Researcher: The target is a phage head-tail connector protein from Coriobacteriales.

Target sequence: MALLDEVRSAVRVSDGYYDPELKTLIDAALFDMQNKGVLKEFIGDDENSYPAIVKQAIVLFAKANFGLDNDEADRFMRTYNVIVCSLLNGTGGIAGVGK

Starting antibody Fv, numbered sequentially along each chain: VH: EVQLQQSGPELVQPGASVKISCKTSGYTFTDYIMHWVKQSHGKSLEWIGGIDPGKDIISYKQSFKDKATLTVDKSSSTAYMELNSLTSEDSAVYYCATGRLDYWGQGTLVTVSA VL: DILLTQSPAILSVSPGERVSFSCRASQSVDDNLHWFQQRINGSPRLLIEYASNLASGIPSRFSGSGSGTDFTLTINSVESEDIADYYCQQNSSALLTFGSGTKLEIK

Predicted structure:
Amino acid sequence: MALLDEVRSAVRVSDGYYDPELKTLIDAALFDMQNKGVLKEFIGDDENSYPAIVKQAIVLFAKANFGLDNDEADRFMRTYNVIVCSLLNGTGGIAGVGK
Amino acid sequence: EVQLQQSGPELVQPGASVKISCKTSGYTFTDYIMHWVKQSHGKSLEWIGGIDPGKDIISYKQSFKDKATLTVDKSSSTAYMELNSLTSEDSAVYYCATGRLDYWGQGTLVTVSA
Amino acid sequence: DILLTQSPAILSVSPGERVSFSCRASQSVDDNLHWFQQRINGSPRLLIEYASNLASGIPSRFSGSGSGTDFTLTINSVESEDIADYYCQQNSSALLTFGSGTKLEIK
């Protein structure tokens, strides 16, 4: 199942009308994780290689930021941040150039 | 050795455009975000945006969305920033920086003359 | 945007003194607060990442502390090469912001 399909299902929409917004949210989550130093092996160019916990983080980010006035946004973002912290600790450090 | 080499200083007229380059070496270009940062004379640093050359994902600070355009050339491991419709407010030093801002270019001075 | 306020704007100290730089965030950034040094005519240099982790190649006289909204950079014994501007920076969201900066002067 494609990542976009998983995100679409998670935010409870059934057609492609919102796909541009959902793709933007997926991209924002990947950008945030990369910027914080999550290693490319977890968030590389092939979405089929993403671990389940990475896909969960993307879903939570999308749920927090999709639509207007999300009462659960803070809870989803806190869980997202816990997962990102786990990914950084699981790599034994923070990714940087020249290692 | 990681190196980020920026293009040289630019003296330009109001309303013109400028394209700044940031040529990289010593690391895998497509594995890390390239950031761009503005520093006006006597002022703090201001993030413009960043580009993930591996996924072609770009993020801009809202105030720069209509001012700056970020691109990359993967074959030469070079990042670019184009600034359009220049005014005196755009006169600054512009930096490229990698990843977690751990390596920086030397800066490119842009001067917009009245 | 998250505002980072640094104080004081200028610190003036003698060689060998202990000095501390303050950075205050307008909302919690957790540990996503980083410190940079910029010498005159130089590019910024990463000193501390994630509030307290010393960056590669940075002397042990530098240290960082804090979380949430209040952060401190400390130089245990100032050396003449430490004359520079110091900036805090946050990346708690996809948007990055820098503090206003503190200039360190040696008497």

Modeller: All structures and binding outcomes here are computed predictions, with no affinity measurements behind them.

Researcher: After heavy Y27F+I33R, does the binder bind the target more or less avidly?

Modeller: Far less avidly, the prediction says, and no reliable pose emerges. At the start, heavy Y27 in CDR-H1 rests on target V97, while heavy I33 lies against target F31, Q34 and N35. Phenylalanine only removes a hydroxyl, but arginine puts a long, charged side chain into a packed site. That makes it the likelier culprit, though neither mutation is isolated.

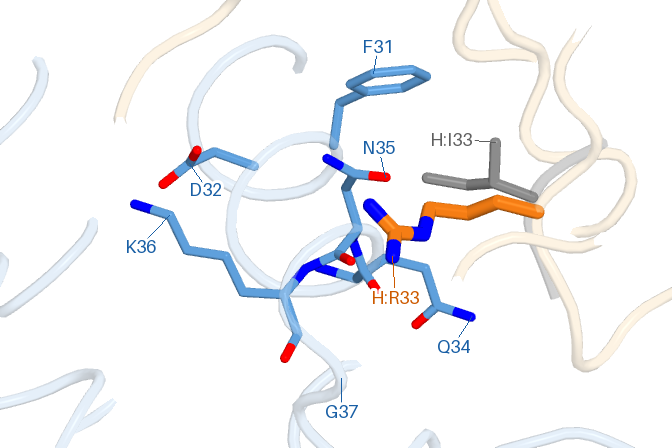
Heavy I33R is laid onto the earlier pose near target F31, Q34 and N35, with the old side chain gray, the new one orange and target residues blue. Each close-up shows one of several predicted models, with close polar atoms joined by dashes; some don't hold up in repeat predictions, and the text doesn't count them.

Researcher: Is heavy G50K+G99S predicted to strengthen or weaken binding?

Modeller: To weaken it greatly, leaving the complex uncertain. Heavy G50 in CDR-H2 only grazes target F31, and heavy G99 in CDR-H3 grazes target N35. Glycine fits tight spaces and unusual backbone shapes, so added side chains may crowd the interface or distort the loops.

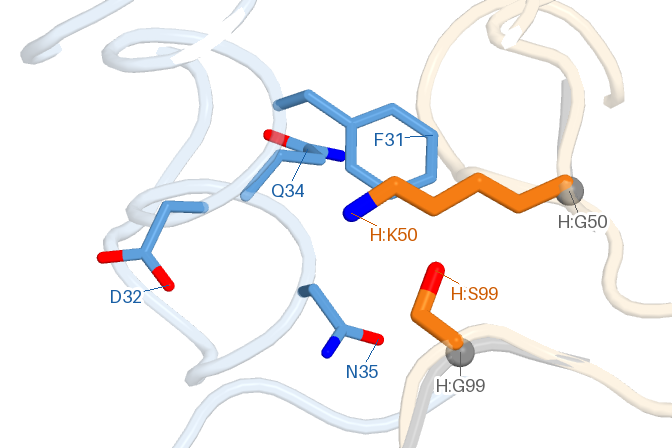
Heavy G50K+G99S is overlaid on the earlier pose beside target F31 and N35.

Researcher: What is the expected affinity change for heavy I57A+R100S?

Modeller: A large decrease, with no dependable placement. Heavy I57 in CDR-H2 covers target D27, L30 and F31 on a helix. Heavy R100 in CDR-H3 leans on target I94 and hydrogen-bonds to the backbone of target A95. Shortening both probably removes support from separate parts of the interface.

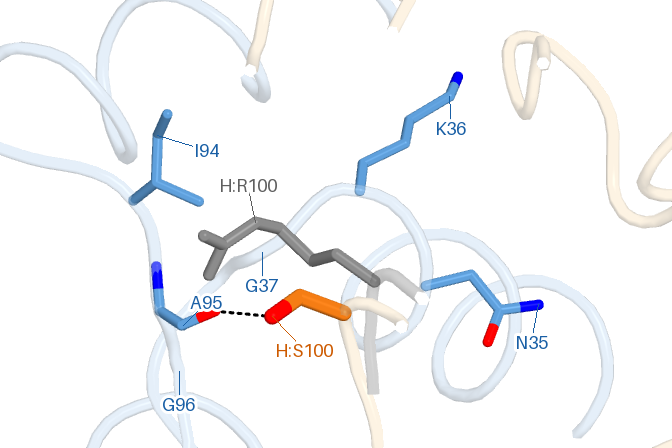
Heavy R100S is shown near target I94, A95 and G96.

Researcher: Does heavy I57L + light L96I reduce affinity?

Modeller: Yes, predicted affinity falls sharply and the pose becomes unreliable. These mutations merely move a branch point, one over target L30 and F31, the other in CDR-L3 at the edge of target N35. Shape may matter, but the contacts don't explain so large a loss.

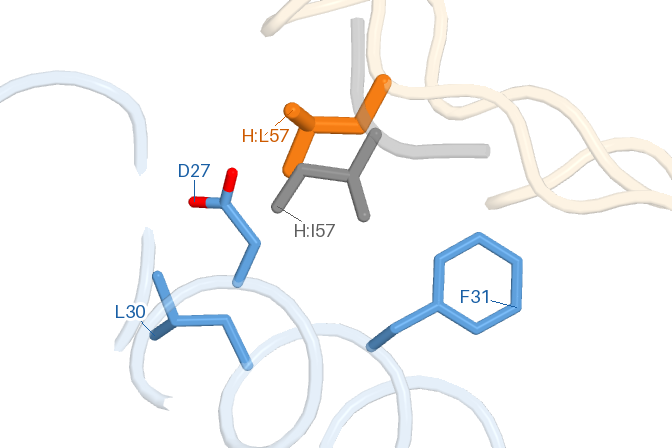
Heavy I57L is shown with target D27, L30 and F31.

Researcher: With heavy R100E + light S93L, is binding more or less avid?

Modeller: Much less avid in the model, which cannot place the binder with confidence. Glutamate cannot donate the hydrogen bond that heavy R100 gives the target A95 backbone. Light S93 in CDR-L3 just brushes target D32, an acidic neighbor that may suit leucine poorly. Either mutation could be responsible.

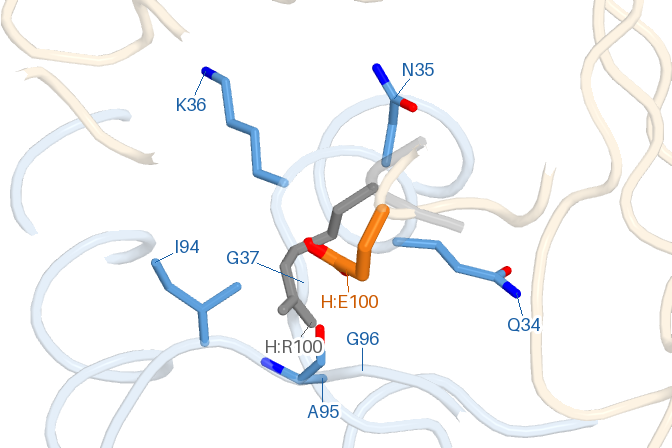
Heavy R100E is shown near target K36, I94 and A95.

Researcher: Should heavy I33L+K55R+R100A strengthen or weaken binding?

Modeller: It is predicted to weaken it severely, again without a trustworthy pose. Heavy K55 in CDR-H2 touches target L30 and G44 and hydrogen-bonds to the target I43 backbone, close to the like charge of target K40. Arginine keeps that charge and adds bulk. Leucine reshapes the side chain facing target F31, and alanine cannot reach as heavy R100 does. The blame can't be divided, and the starting design remains the running best.

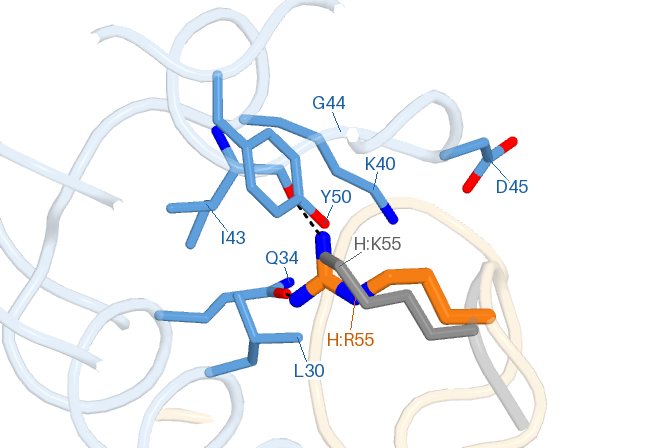
Heavy K55R is shown among target L30, K40, I43, G44 and D45.

Researcher: What affinity change is expected from light N32F+A94S?

Modeller: An increase, making this the running best. Light N32 in CDR-L1 hardly reaches target K36, whereas phenylalanine settles against target K36, C85 and L88. Light S94 stays at the fringe, near target D32, and loses alanine's faint touch on target F31. The new nonpolar packing is a plausible source of the gain, although the mutations come together.

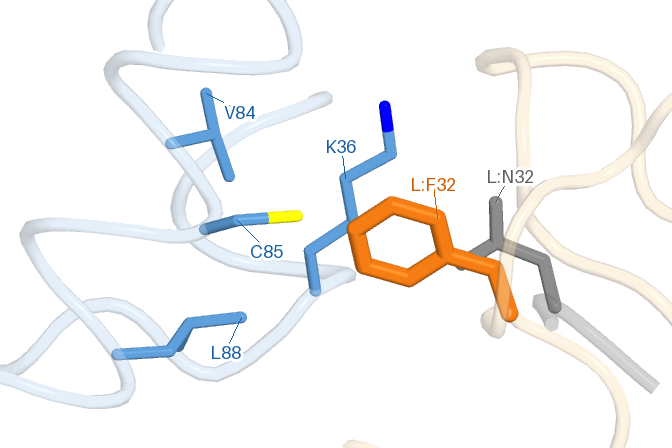
Light N32F is shown with target K36, V84, C85 and L88.

Researcher: Does adding heavy I33F + light S94I lower affinity?

Modeller: Yes, steeply by the prediction, and no convincing complex forms. A rigid ring may not fit where heavy I33 meets target F31, Q34 and N35. Isoleucine at light 94 also brings nonpolar bulk toward target D32.

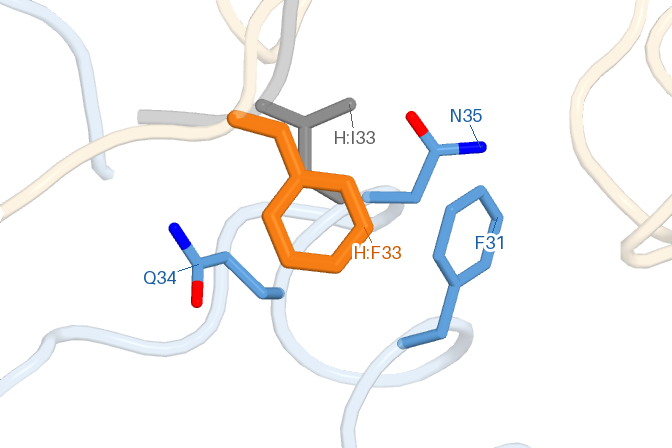
Heavy I33F is shown beside target F31, Q34 and N35.

Researcher: After heavy I33R+S59A, does it bind more or less avidly?

Modeller: Far less avidly, as modelled, with the pose unresolved. Heavy I33 and S59, the latter in CDR-H2, both touch target F31. Arginine at heavy 33 has now fared badly alongside different mutations, which suggests, without proving, that its charge or length is unwelcome there.

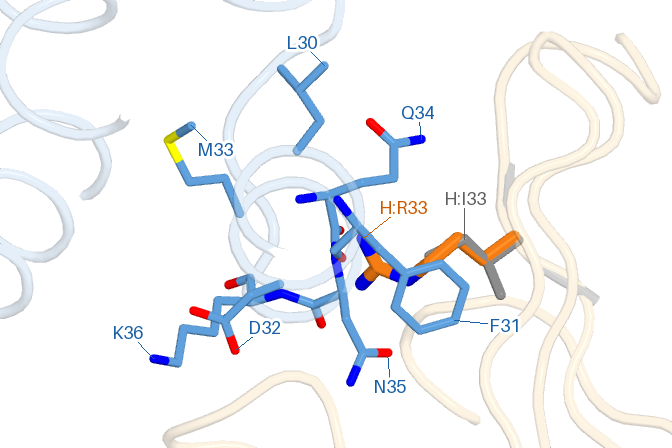
Heavy I33R is superimposed on the earlier pose near target F31, Q34 and N35.

Researcher: Is heavy I33L + light D30E+L96N predicted to strengthen or weaken binding?

Modeller: To strengthen it, so all three carry forward. Heavy L33 keeps isoleucine's packing partners, and light E30 in CDR-L1, like the aspartate before it, only skims target N81. The clearest change is at light 96, where asparagine hydrogen-bonds to target N35, which leucine scarcely touched. Pairing amide with amide may help.

Elsewhere, heavy H35 loses its hydrogen bond to target N35, and heavy D52 replaces the heavy D31 backbone in bonding to target Q34. Heavy K55 adds a bond to the target G44 backbone, and heavy Y103 reaches target G98. Heavy I33L also appeared in the sixth step, so it is evidently tolerable in the right company.

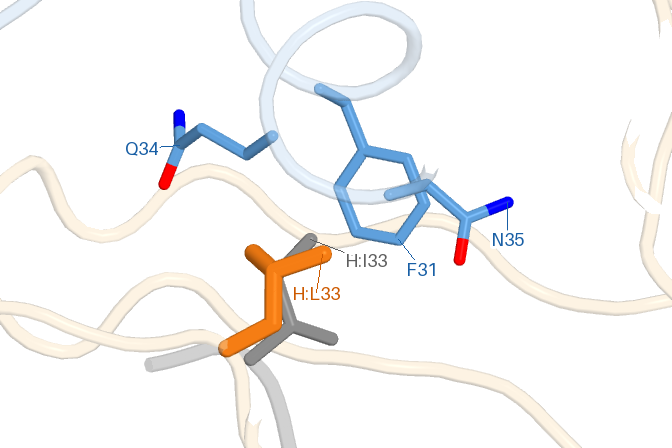
Heavy I33L is shown against target F31, Q34 and N35.

Researcher: What is the expected affinity change for heavy R100I + light F32M?

Modeller: An increase, and this becomes the running best. Heavy I100 gives up arginine's hydrogen bond to the target A95 backbone and sits loosely between target N35 to G37 and I94 to G96. Light M32 holds target K36 but lets go of target C85. Meanwhile heavy Y32 gains packing on target A95 and light L95 on target F31, while heavy Y103 leaves target G98. The mutated residues' own contacts don't explain the gain; their neighbors may simply settle better.

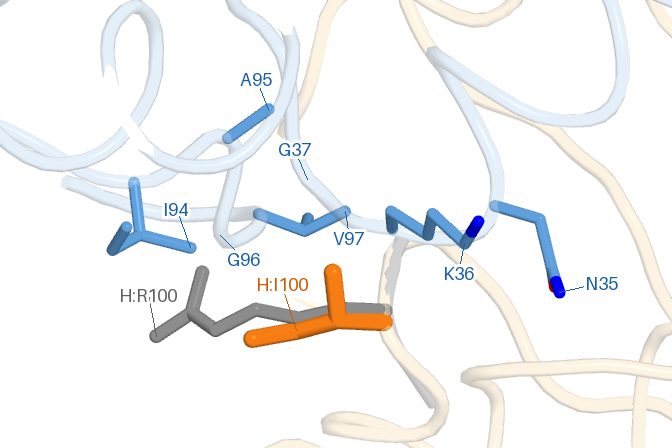
Heavy R100I is shown near target N35, K36, G37, I94, A95 and G96.

Researcher: Does heavy G99M+I100R+D102H reduce affinity?

Modeller: No, predicted affinity holds about steady, and the running best stays. All three CDR-H3 side chains now press on target V97, and heavy R100 also meets target G37 and bonds to the target I94 backbone. But heavy H102 lacks aspartate's bond to the target V97 backbone, heavy V2 and Y27 lose that valine, and heavy Y32 loses target A95. Gains and losses appear to cancel. Heavy 99 can evidently take a side chain in this setting.

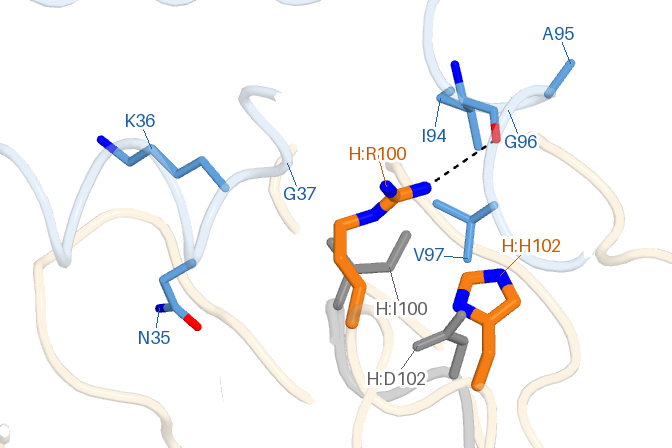
Heavy I100R+D102H is shown with target G37, I94, G96 and V97.

Researcher: With heavy G50F+I57Y, is binding more or less avid?

Modeller: Much less avid, according to the model. Heavy F50 reaches target N35, but heavy Y57 keeps only target F31, dropping D27 and L30. Heavy L33 and W47 come off target F31, and heavy K55 loses its bond to target G44. New contacts from heavy D52 and light S93 evidently don't compensate. The added rings probably disrupt the fit around target F31.

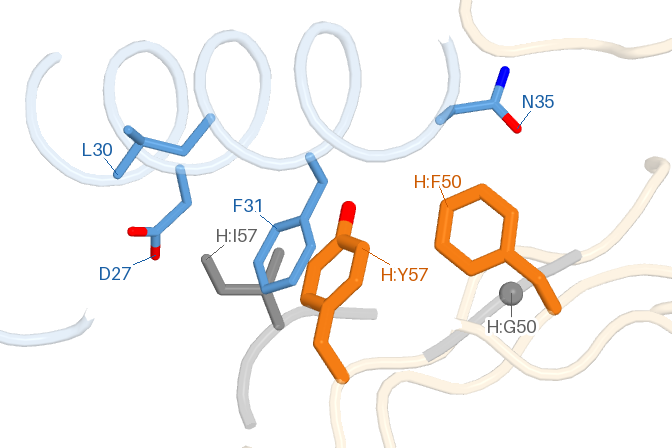
Heavy G50F+I57Y is shown with target D27, L30, F31 and N35.

Researcher: Is heavy I100R+D102E predicted to strengthen or weaken binding?

Modeller: Neither; predicted binding stays about the same, so it is not kept. Arginine packs against target G37 and I94 and regains its bond to the target A95 backbone, while glutamate preserves the bond to the target V97 backbone. However, light L95 loses its packing on target F31 and its backbone bond to target N35, perhaps offsetting arginine's contacts.

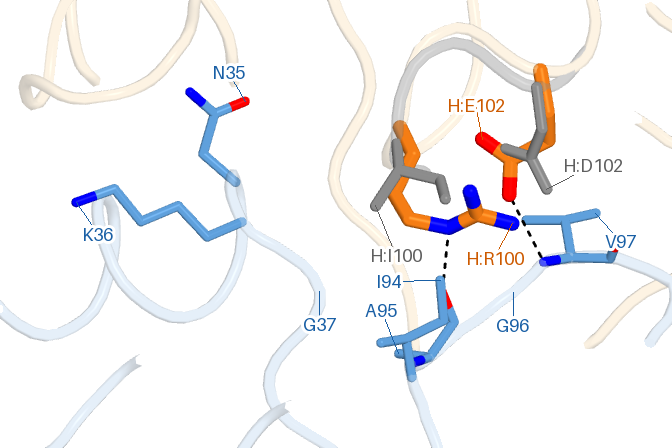
Heavy I100R+D102E is shown near target G37, I94, A95 and V97.

Researcher: What affinity change is expected for heavy L33I+D52P?

Modeller: A decrease, so the running best stands. Isoleucine touches the same target residues as leucine. Proline in CDR-H2 meets target F31 but forfeits aspartate's salt bridge with target K40 and hydrogen bond to target Q34, the likeliest cost. Light L95 and heavy Y32 also lose contacts, though light E30 moves closer to target N81.

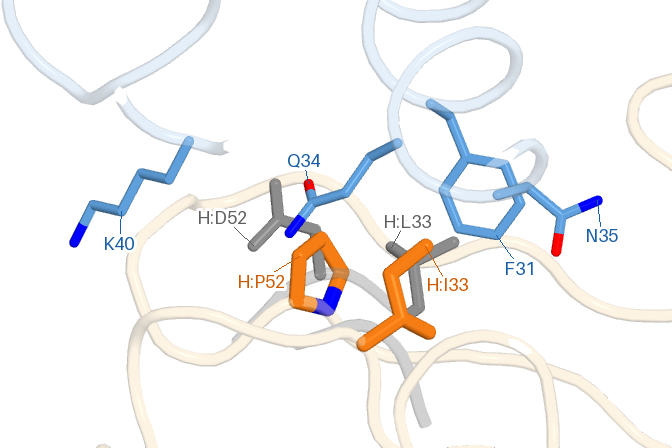
Heavy L33I+D52P is shown with target F31, Q34, N35 and K40.

Researcher: Which design is best overall?

Modeller: The one from the eleventh step, carrying heavy I33L+R100I and light D30E+N32M+A94S+L96N. It is predicted to bind far better than the start, with a confidently modelled interface.

Final sequence: VH: EVQLQQSGPELVQPGASVKISCKTSGYTFTDYLMHWVKQSHGKSLEWIGGIDPGKDIISYKQSFKDKATLTVDKSSSTAYMELNSLTSEDSAVYYCATGILDYWGQGTLVTVSA VL: DILLTQSPAILSVSPGERVSFSCRASQSVEDMLHWFQQRINGSPRLLIEYASNLASGIPSRFSGSGSGTDFTLTINSVESEDIADYYCQQNSSSLNTFGSGTKLEIK

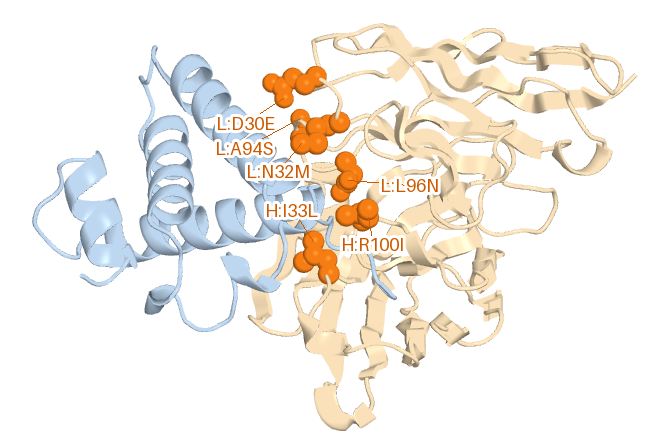
The whole final complex is shown with the target pale blue, the binder pale orange and side chains that differ from the start as orange spheres.

Researcher: What does this target want from a binder?

Modeller: The predictions favor a close, mostly nonpolar fit around target F31, with leucine or isoleucine at heavy 33 and isoleucine at heavy 57, supported by heavy W47, heavy S59 and light L95. Beside that, they favor polar partners: heavy D52 for target Q34 and K40, heavy K55 for target D45 and the neighboring backbone, and asparagine at light 96 for target N35.

Target K36 seems to suit methionine or phenylalanine at light 32, with light Y50 bonding to its backbone. The target loop from I94 to V97 is held by the tyrosines at heavy 27, 32 and 103, with an acidic residue at heavy 102 bonding to its backbone. Either isoleucine or arginine can serve at heavy 100.

The predictions argue against arginine or phenylalanine at heavy 33, bulk at heavy 50, replacing heavy I57 or D52, and small or acidic residues at heavy 100. Every step combines mutations, so these preferences remain inferences.